Target, a DUF6883 domain-containing protein from Imperialibacter: MKVIVEKEKITRYLLNTDHPDGSSKAYFFIKHGFQVNHWKAFENALLAHFEQFQSSNAQEITPFGLKYILTGYIETPNGESVLIKSVWFKEKEANFLKLVTAYPY

Starting binder, a 115-residue nanobody (VHH): QVQLQESGGGLVQAGGSLRLSCAVSGITIDFSYMYWYRQAPGKQRELVAIINDDGRTGYADSAKGRFTISRDNTKNTVYLQMDNLKPEDTAVYYCNADALSGEYWGQGTQVTVSS

The predicted pose of the binder on its target:
């Protein structure tokens, strides 16, 4: 099963300091060394966080698929581990699971 | 401050219809997964319908063919159209969002279906 983080989720929202709803979250991640022009580093950190915490956190079976809610650490470019909550979803007919959102916890 | 405000509940006879609305303020919903849950007295809260950020929908078996979730991102509002209502649909209905900034819940709206 493939686990994905969409580029636009990172560049338009999670690391977008101009987004009206998400700018404080974007500043938080940028403060810890993530950069929008190196979005692949954030993608890799989120994928590693998913891999580390998927088995120790709750899943919800839904009519649309499986929802994963993870509370766990993400490793940052500054070398710090910071606690986040992330939501991931595997749609019933998809061969992949994708990130819905992530935020500091 | 983020608020999810449900409306459109009420008393309706079996076979009737209601349209619930969830007006969202404080965030935009265009990248949120949006949900309707319901909870009948003495029962666990159950997921009724999902609409994802691309507009794809899913329904609990109890809702398929009778309920329709939709979203209007320009009005920052999510809807649940409920048709052919049955007494077992009586519950408090909650709007829920997985948004960029966090998870949010509405206060709920009562739907009562009389036989």
């Amino acid at each position: 099963m493939k686990v994905i983080v969409e580029k636009e989720k990172i560049t338009r929202y999670l690391l977008n300091t101009d987004h009206p709803d998400g700018s404080s979250k974007a500043y938080f991640f940028i403060k810890h060394g993530f950069q929008v022009n190196h979005w692949k580093a954030f993608e890799n950190a989120l994928l590693a966080h998913f891999e580390q915490f998927q088995s120790s956190n709750a899943q919800e079976i839904t009519p649309f698929g499986l929802k994963y809610i993870l509370t766990g650490y993400i490793e940052t470019p500054n070398g710090e581990s910071v606690l986040i909550k992330s939501v991931w979803f595997k749609e019933k007919e998809a061969n992949f699971l994708k990130l819905v959102t992530a935020y500091p916890y | 401050q983020v608020q999810l405000q449900e409306s459109g509940g009420g008393l309706v006879q079996a076979g009737g219809s209601l349209r619930l609305s969830c007006a969202v303020s404080g965030i935009t919903i265009d990248f949120s997964y949006m949900y309707w849950y319901r909870q009948a007295p003495g029962k666990q809260r159950e997921l009724v319908a999902i609409i994802n950020d691309d507009g794809r929908t899913g329904y609990a078996d109890s809702a398929k063919g009778r309920f329709t979730i939709s979203r209007d991102n320009t009005k920052n509002t999510v809807y649940l159209q409920m048709d052919n209502l049955k007494p077992e649909d009586t519950a408090v209905y909650y709007c829920n969002a997985d948004a960029l900034s966090g998870e949010y819940w509405g206060q709920g709206t009562q739907v009562t279906v009389s036989s």

The site combined helical target residues (K9, R12, Y13, L14, K25), a strand surface (E60, T62, K67, V87, F89, E91, K98, V100, T101, Y103) and loops including D21, G22, P63 and F64. Both chains are numbered sequentially, without an antibody numbering scheme. All structures and changes in binding were computed, and none was checked by experiment. Each design was compared with the template, the best binder up to that point, and every swap was in the binder.

D54W+L100W underperformed the starting template in silico. In CDR2, D54 had formed a salt bridge with target K98, while L100 in CDR3 had packed on target Y13 and K25 and made a backbone hydrogen bond to K25. The design could not be docked reliably, so the lost charge and the added bulk remained equally plausible causes.

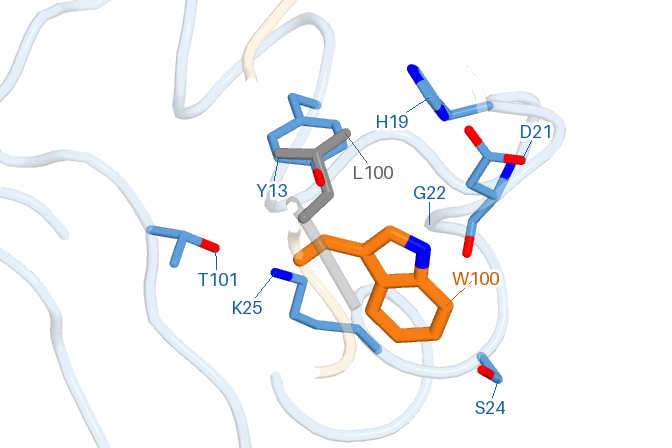
L100W near target Y13 and K25, with the old side chain gray, the new one orange and target residues blue. Only one of the repeated predictions is pictured each time, with dashes for its possible hydrogen bonds; the text goes by what most predictions agree on, which may be fewer bonds.

I50M was predicted to destabilize the complex. I50, in CDR2, had rested on target T62, F64 and F89, and the methionine version had no dependable placement. A longer, more flexible side chain may have suited this aromatic patch less well than compact isoleucine.

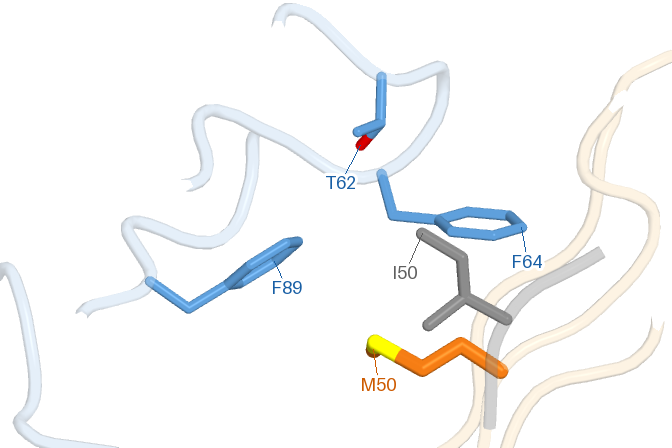
I50M with target T62, F64 and F89.

A99L, in CDR3, outperformed the template in silico and replaced it. Alanine had made a backbone hydrogen bond to target T101, whereas leucine only grazed target Y13, T101 and Y103. Elsewhere, binder Y33 gained a hydrogen bond to target E91 and packing on K98, suggesting that the benefit came from a shift in how the nanobody sat.

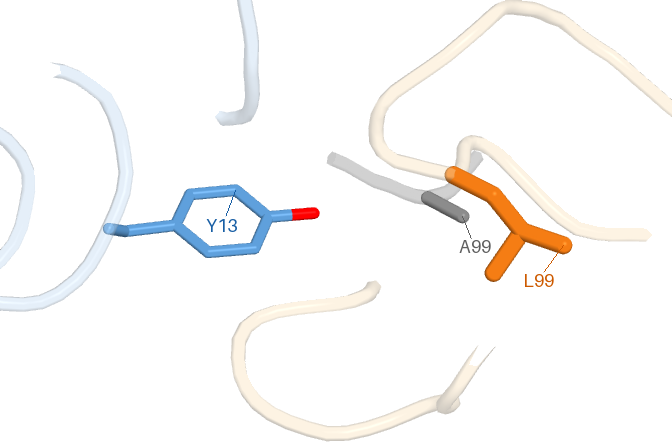
A99L beside target Y13.

I50V+S101T performed about as well as the template in silico and was not kept. Valine retained the packing on target F64 but no longer reached F89. In CDR3, S101 had brushed target K25 and Y103, and threonine brushed only Y103. A shorter β-branched residue therefore appeared tolerable at position 50.

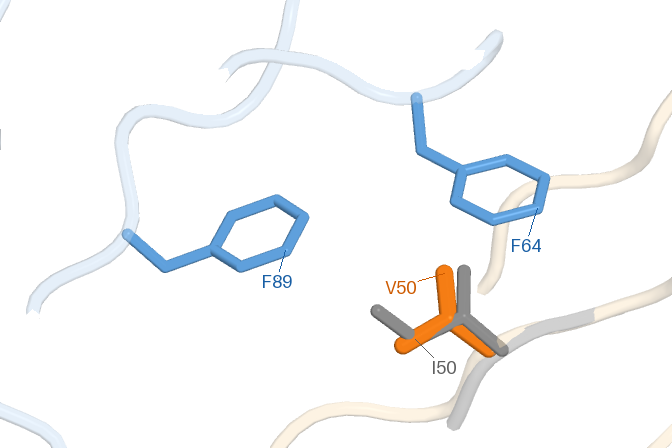
I50V with target F64 and F89.

For D30N+I50L, the prediction was a less stable complex. D30 in CDR1 had hydrogen-bonded to target H19, whereas asparagine lost that bond and only skimmed target Y13. Leucine packed on target F64 and F89 as isoleucine had. The missing hydrogen bond was the visible cost, although an effect of leucine's different branching could not be excluded.

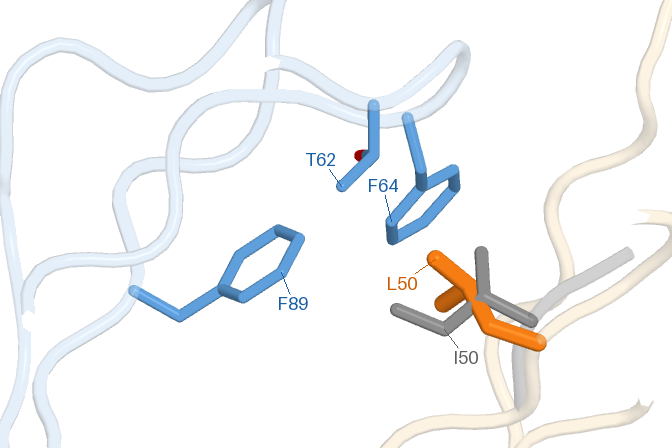
I50L with target T62, F64 and F89.

D53W underperformed by a wide margin in silico. Although it lay near the like-charged target E6, this CDR2 aspartate had formed salt bridges with target K9 and K98. Tryptophan left the binding mode uncertain, probably because a large neutral ring could not replace a carboxylate between lysines.

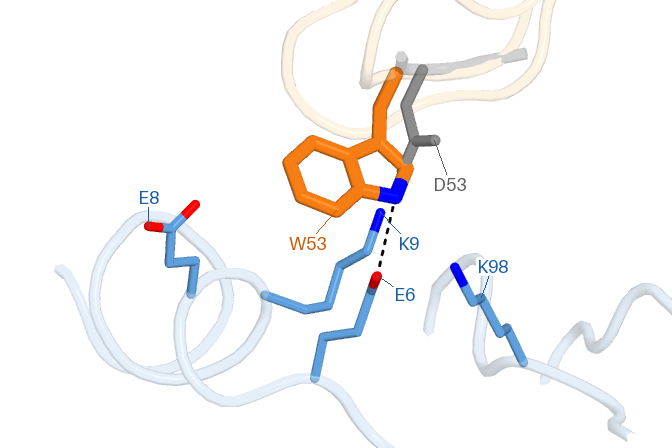
D53W among target E6, E8, K9 and K98.

F31Y+L100P+S101Q was predicted to stabilize the complex and became the template. In CDR1, Y31 kept phenylalanine's packing on target R12 and Y13 and its backbone hydrogen bond to K9. L100 had packed on target Y13, G22 and K25, with backbone hydrogen bonds to Y13 and K25. Proline, which has no backbone NH and stiffens a loop, lacked those bonds and packed on target Y13 and L14. Q101, like serine, stayed peripheral.

Binder I27 and T28 also shifted from target D21 onto Y13, where both packed and T28 made a backbone hydrogen bond, and binder D54 no longer sat close to the like-charged target E6. Tighter enclosure of target Y13 may have driven the gain, but no single swap could be credited.

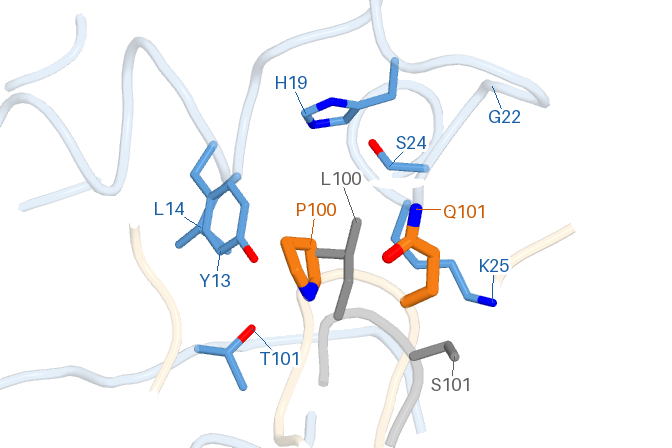
L100P and S101Q with target Y13, L14, S24 and K25.

With Y31I, the complex was predicted to be strongly destabilized. Tyrosine had lain against target R12 and Y13 with its backbone bonded to K9, and no reliable arrangement emerged for isoleucine. Since both phenylalanine and tyrosine had made these contacts, the position appeared to need a flat aromatic ring, a shape well suited to arginine and tyrosine neighbors.

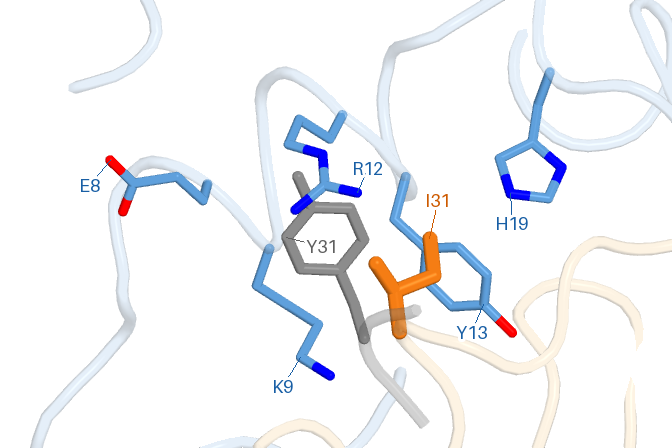
Y31I with target K9, R12 and Y13.

Y31F+L99F+Q101S heavily underperformed the template in silico. F31 preserved tyrosine's contacts and added packing on target E8. L99 made a backbone hydrogen bond to target T101 in this template, as did F99, and position 101 remained marginal. These contacts did not explain the decline.

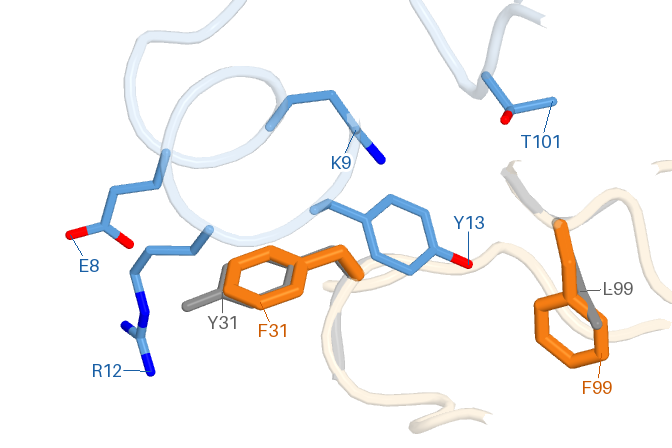
Y31F and L99F with target E8, R12, Y13 and T101.

S32A+Y59N outperformed the template in silico, and both swaps were carried forward. Alanine packed on target Y13 from CDR1 just as serine had, and position 59 in CDR2 only grazed target P63 before and after. A methyl group may suit the aromatic neighbor better than a hydroxyl, but the unchanged contacts left the gain unexplained.

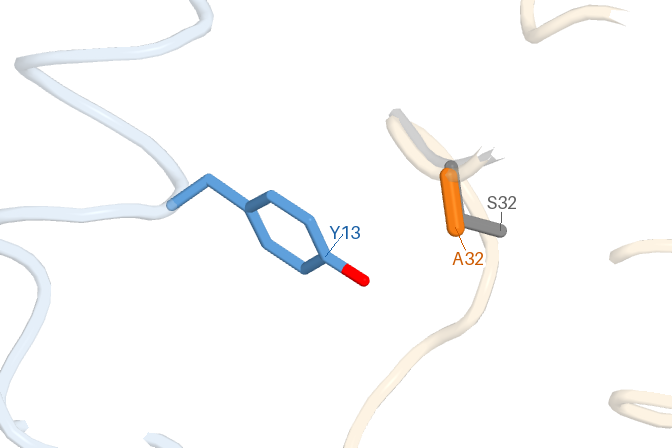
S32A beside target Y13.

A large destabilization was predicted for N59Q+L99M. Glutamine stayed at the fringe of target P63, and methionine kept the backbone hydrogen bond to target T101. However, binder G26 lost a backbone-to-backbone hydrogen bond with target G22, and binder A32 no longer packed on Y13. One or both swaps seemed to have loosened CDR1 indirectly.

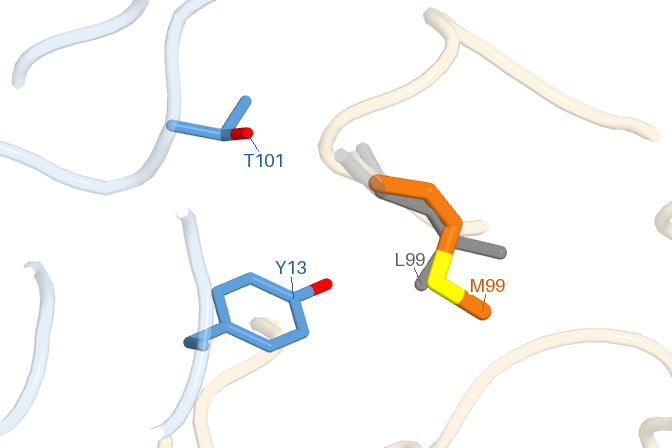
L99M with target Y13 and T101.

G26L+G58S underperformed badly in silico and could not be positioned with confidence. G26 in CDR1 had paired its backbone with that of target G22, while G58 in CDR2 had lightly touched target F64. Glycine permits close approaches and unusual backbone angles, so a side chain at either position may have been disruptive.

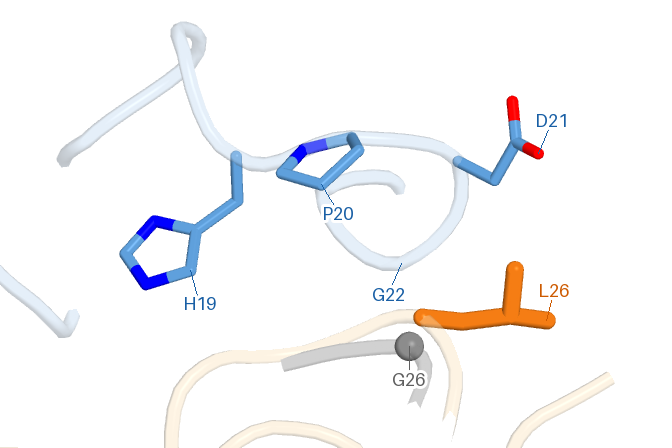
G26L next to target H19, P20, D21 and G22.

Y35F was predicted to destabilize the complex sharply. This CDR1 tyrosine had made only slight contact with target K67 and F89, yet removing its hydroxyl left no convincing binding mode. The contacts did not account for so large an effect, though the polar group may have mattered beside the lysine or within the nanobody.

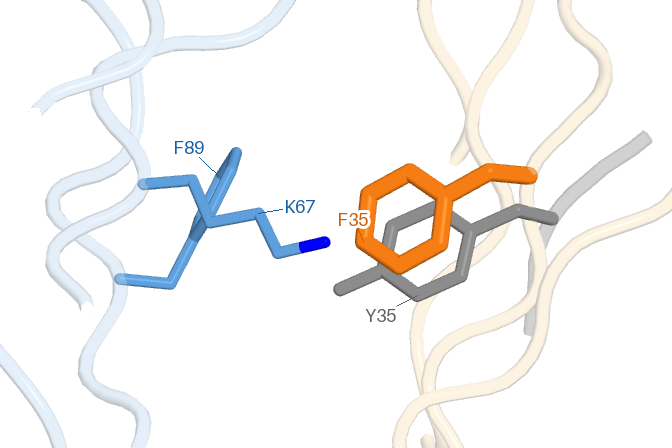
Y35F with target K67 and F89.

In silico, Y31I+D98Y+G102L greatly underperformed, and its placement was unresolved. The design removed the ring that lay on target R12 and Y13, along with the CDR3 aspartate that formed a salt bridge with target K67 and packed on V87. G102 had only skimmed target Y103. Because Y31I alone had already been very costly, little could be concluded about the other swaps.

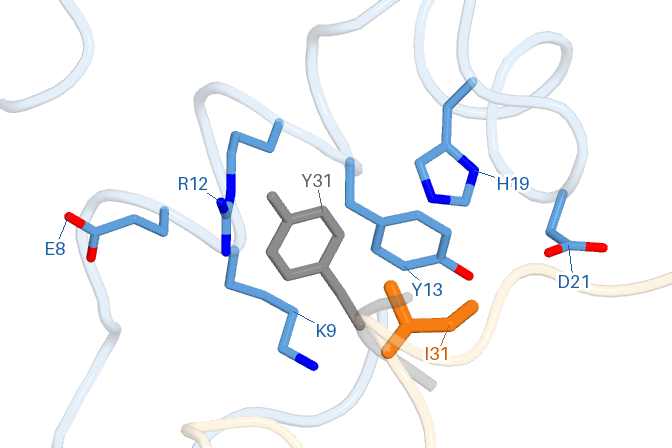
Y31I among target E8, K9, R12, Y13 and H19.

D53Q+P100T gave a complex predicted to be far less stable, with no trustworthy geometry. Glutamine could not reproduce the salt bridges from D53 to target K9 and K98, and threonine replaced the rigid ring that had packed on target Y13 and L14. The result agreed with D53W in suggesting a need for negative charge, although the loss of proline may also have contributed.

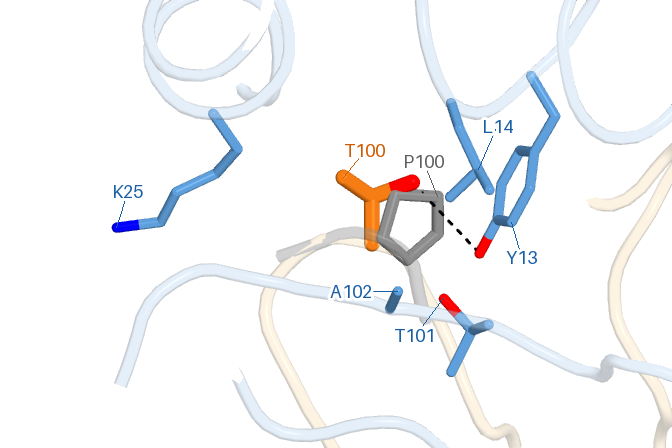
P100T with target Y13, L14 and K25.

Y31F+A32L underperformed the template in silico. F31 again kept tyrosine's contacts and added target E8, but L32 only grazed target Y13, on which alanine had packed. Binder G26 lost its bond to target G22, I27 its packing on Y13, and T28 its backbone bond to Y13, while binder R56 came near the like-charged target K98. New packing of binder Y33 on target F64 and binder P100 on target Y103 did not compensate. The larger residue at position 32 may have pushed CDR1 out of place.

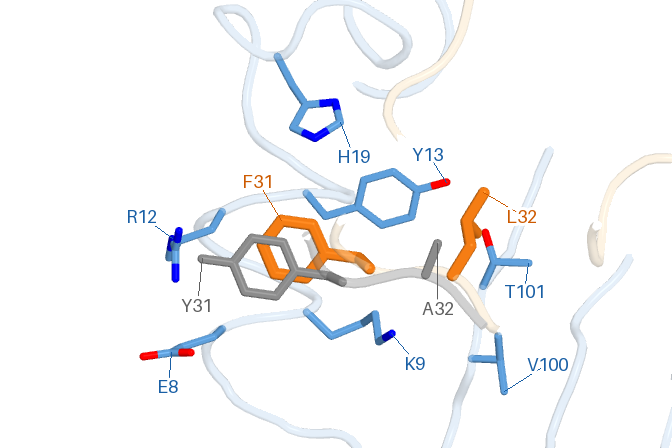
Y31F and A32L with target E8, K9, R12 and Y13.

Y31F+R56L+G58T was predicted to destabilize the complex severely. R56 in CDR2 had both packed on target F64 and formed a salt bridge with E91, and leucine could supply no such charge. Threonine added bulk where G58 had skirted target F64, and F31 lacked the hydroxyl of the tyrosine that lay on target R12 and Y13. Without a reliable model of the complex, these effects could not be separated.

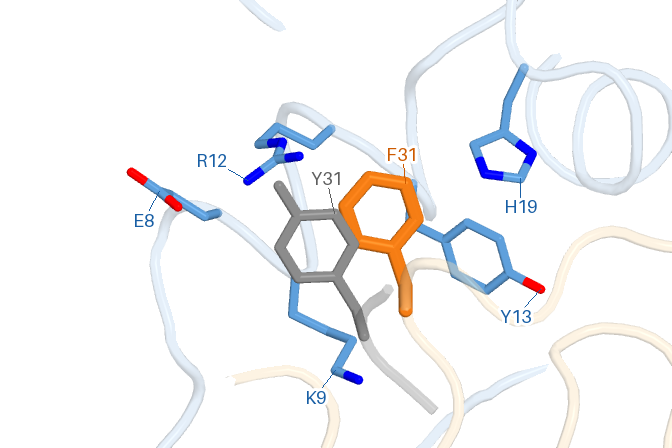
Y31F with target K9, R12 and Y13.

The best design overall carried F31Y+S32A+Y59N+A99L+L100P+S101Q. It far outperformed the starting nanobody in silico, with moderate confidence in its predicted interface.

Final binder: QVQLQESGGGLVQAGGSLRLSCAVSGITIDYAYMYWYRQAPGKQRELVAIINDDGRTGNADSAKGRFTISRDNTKNTVYLQMDNLKPEDTAVYYCNADLPQGEYWGQGTQVTVSS

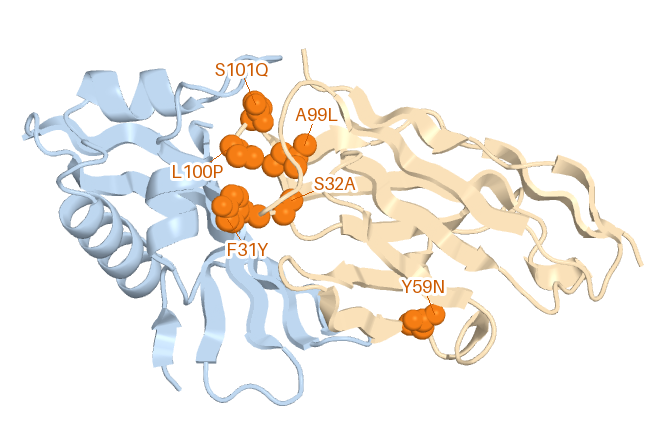
The whole final complex, with the target pale blue, the binder pale orange and side chains that differ from the start as orange spheres.

The predictions favored a binder that closely surrounded target Y13, using I27, T28, an aromatic ring at 31, a small residue at 32 and proline at 100. Tyrosine at 31 and leucine at 99 were the best-supported choices. Backbone hydrogen bonds from binder G26 to target G22 and from binder L99 to target T101 flanked this cluster. Across the rest of the site, binder Y33 covered target F89, K98 and V100, a β-branched hydrophobic residue at 50 met target F64, and framework Y37 and L47 engaged target E60 and T62/P63, respectively.

The favored designs also matched the target's charges, with binder D53 against target K9 and K98, binder D98 against target K67, and binder R56 against target E91. Of these, only D53 was swapped on its own. The clearest changes to avoid were D53W, Y31I, Y35F and, less severely, I50M. On weaker evidence from combined swaps, the predictions also discouraged removing the other paired charges, enlarging position 32, or replacing the glycines at 26 and 58.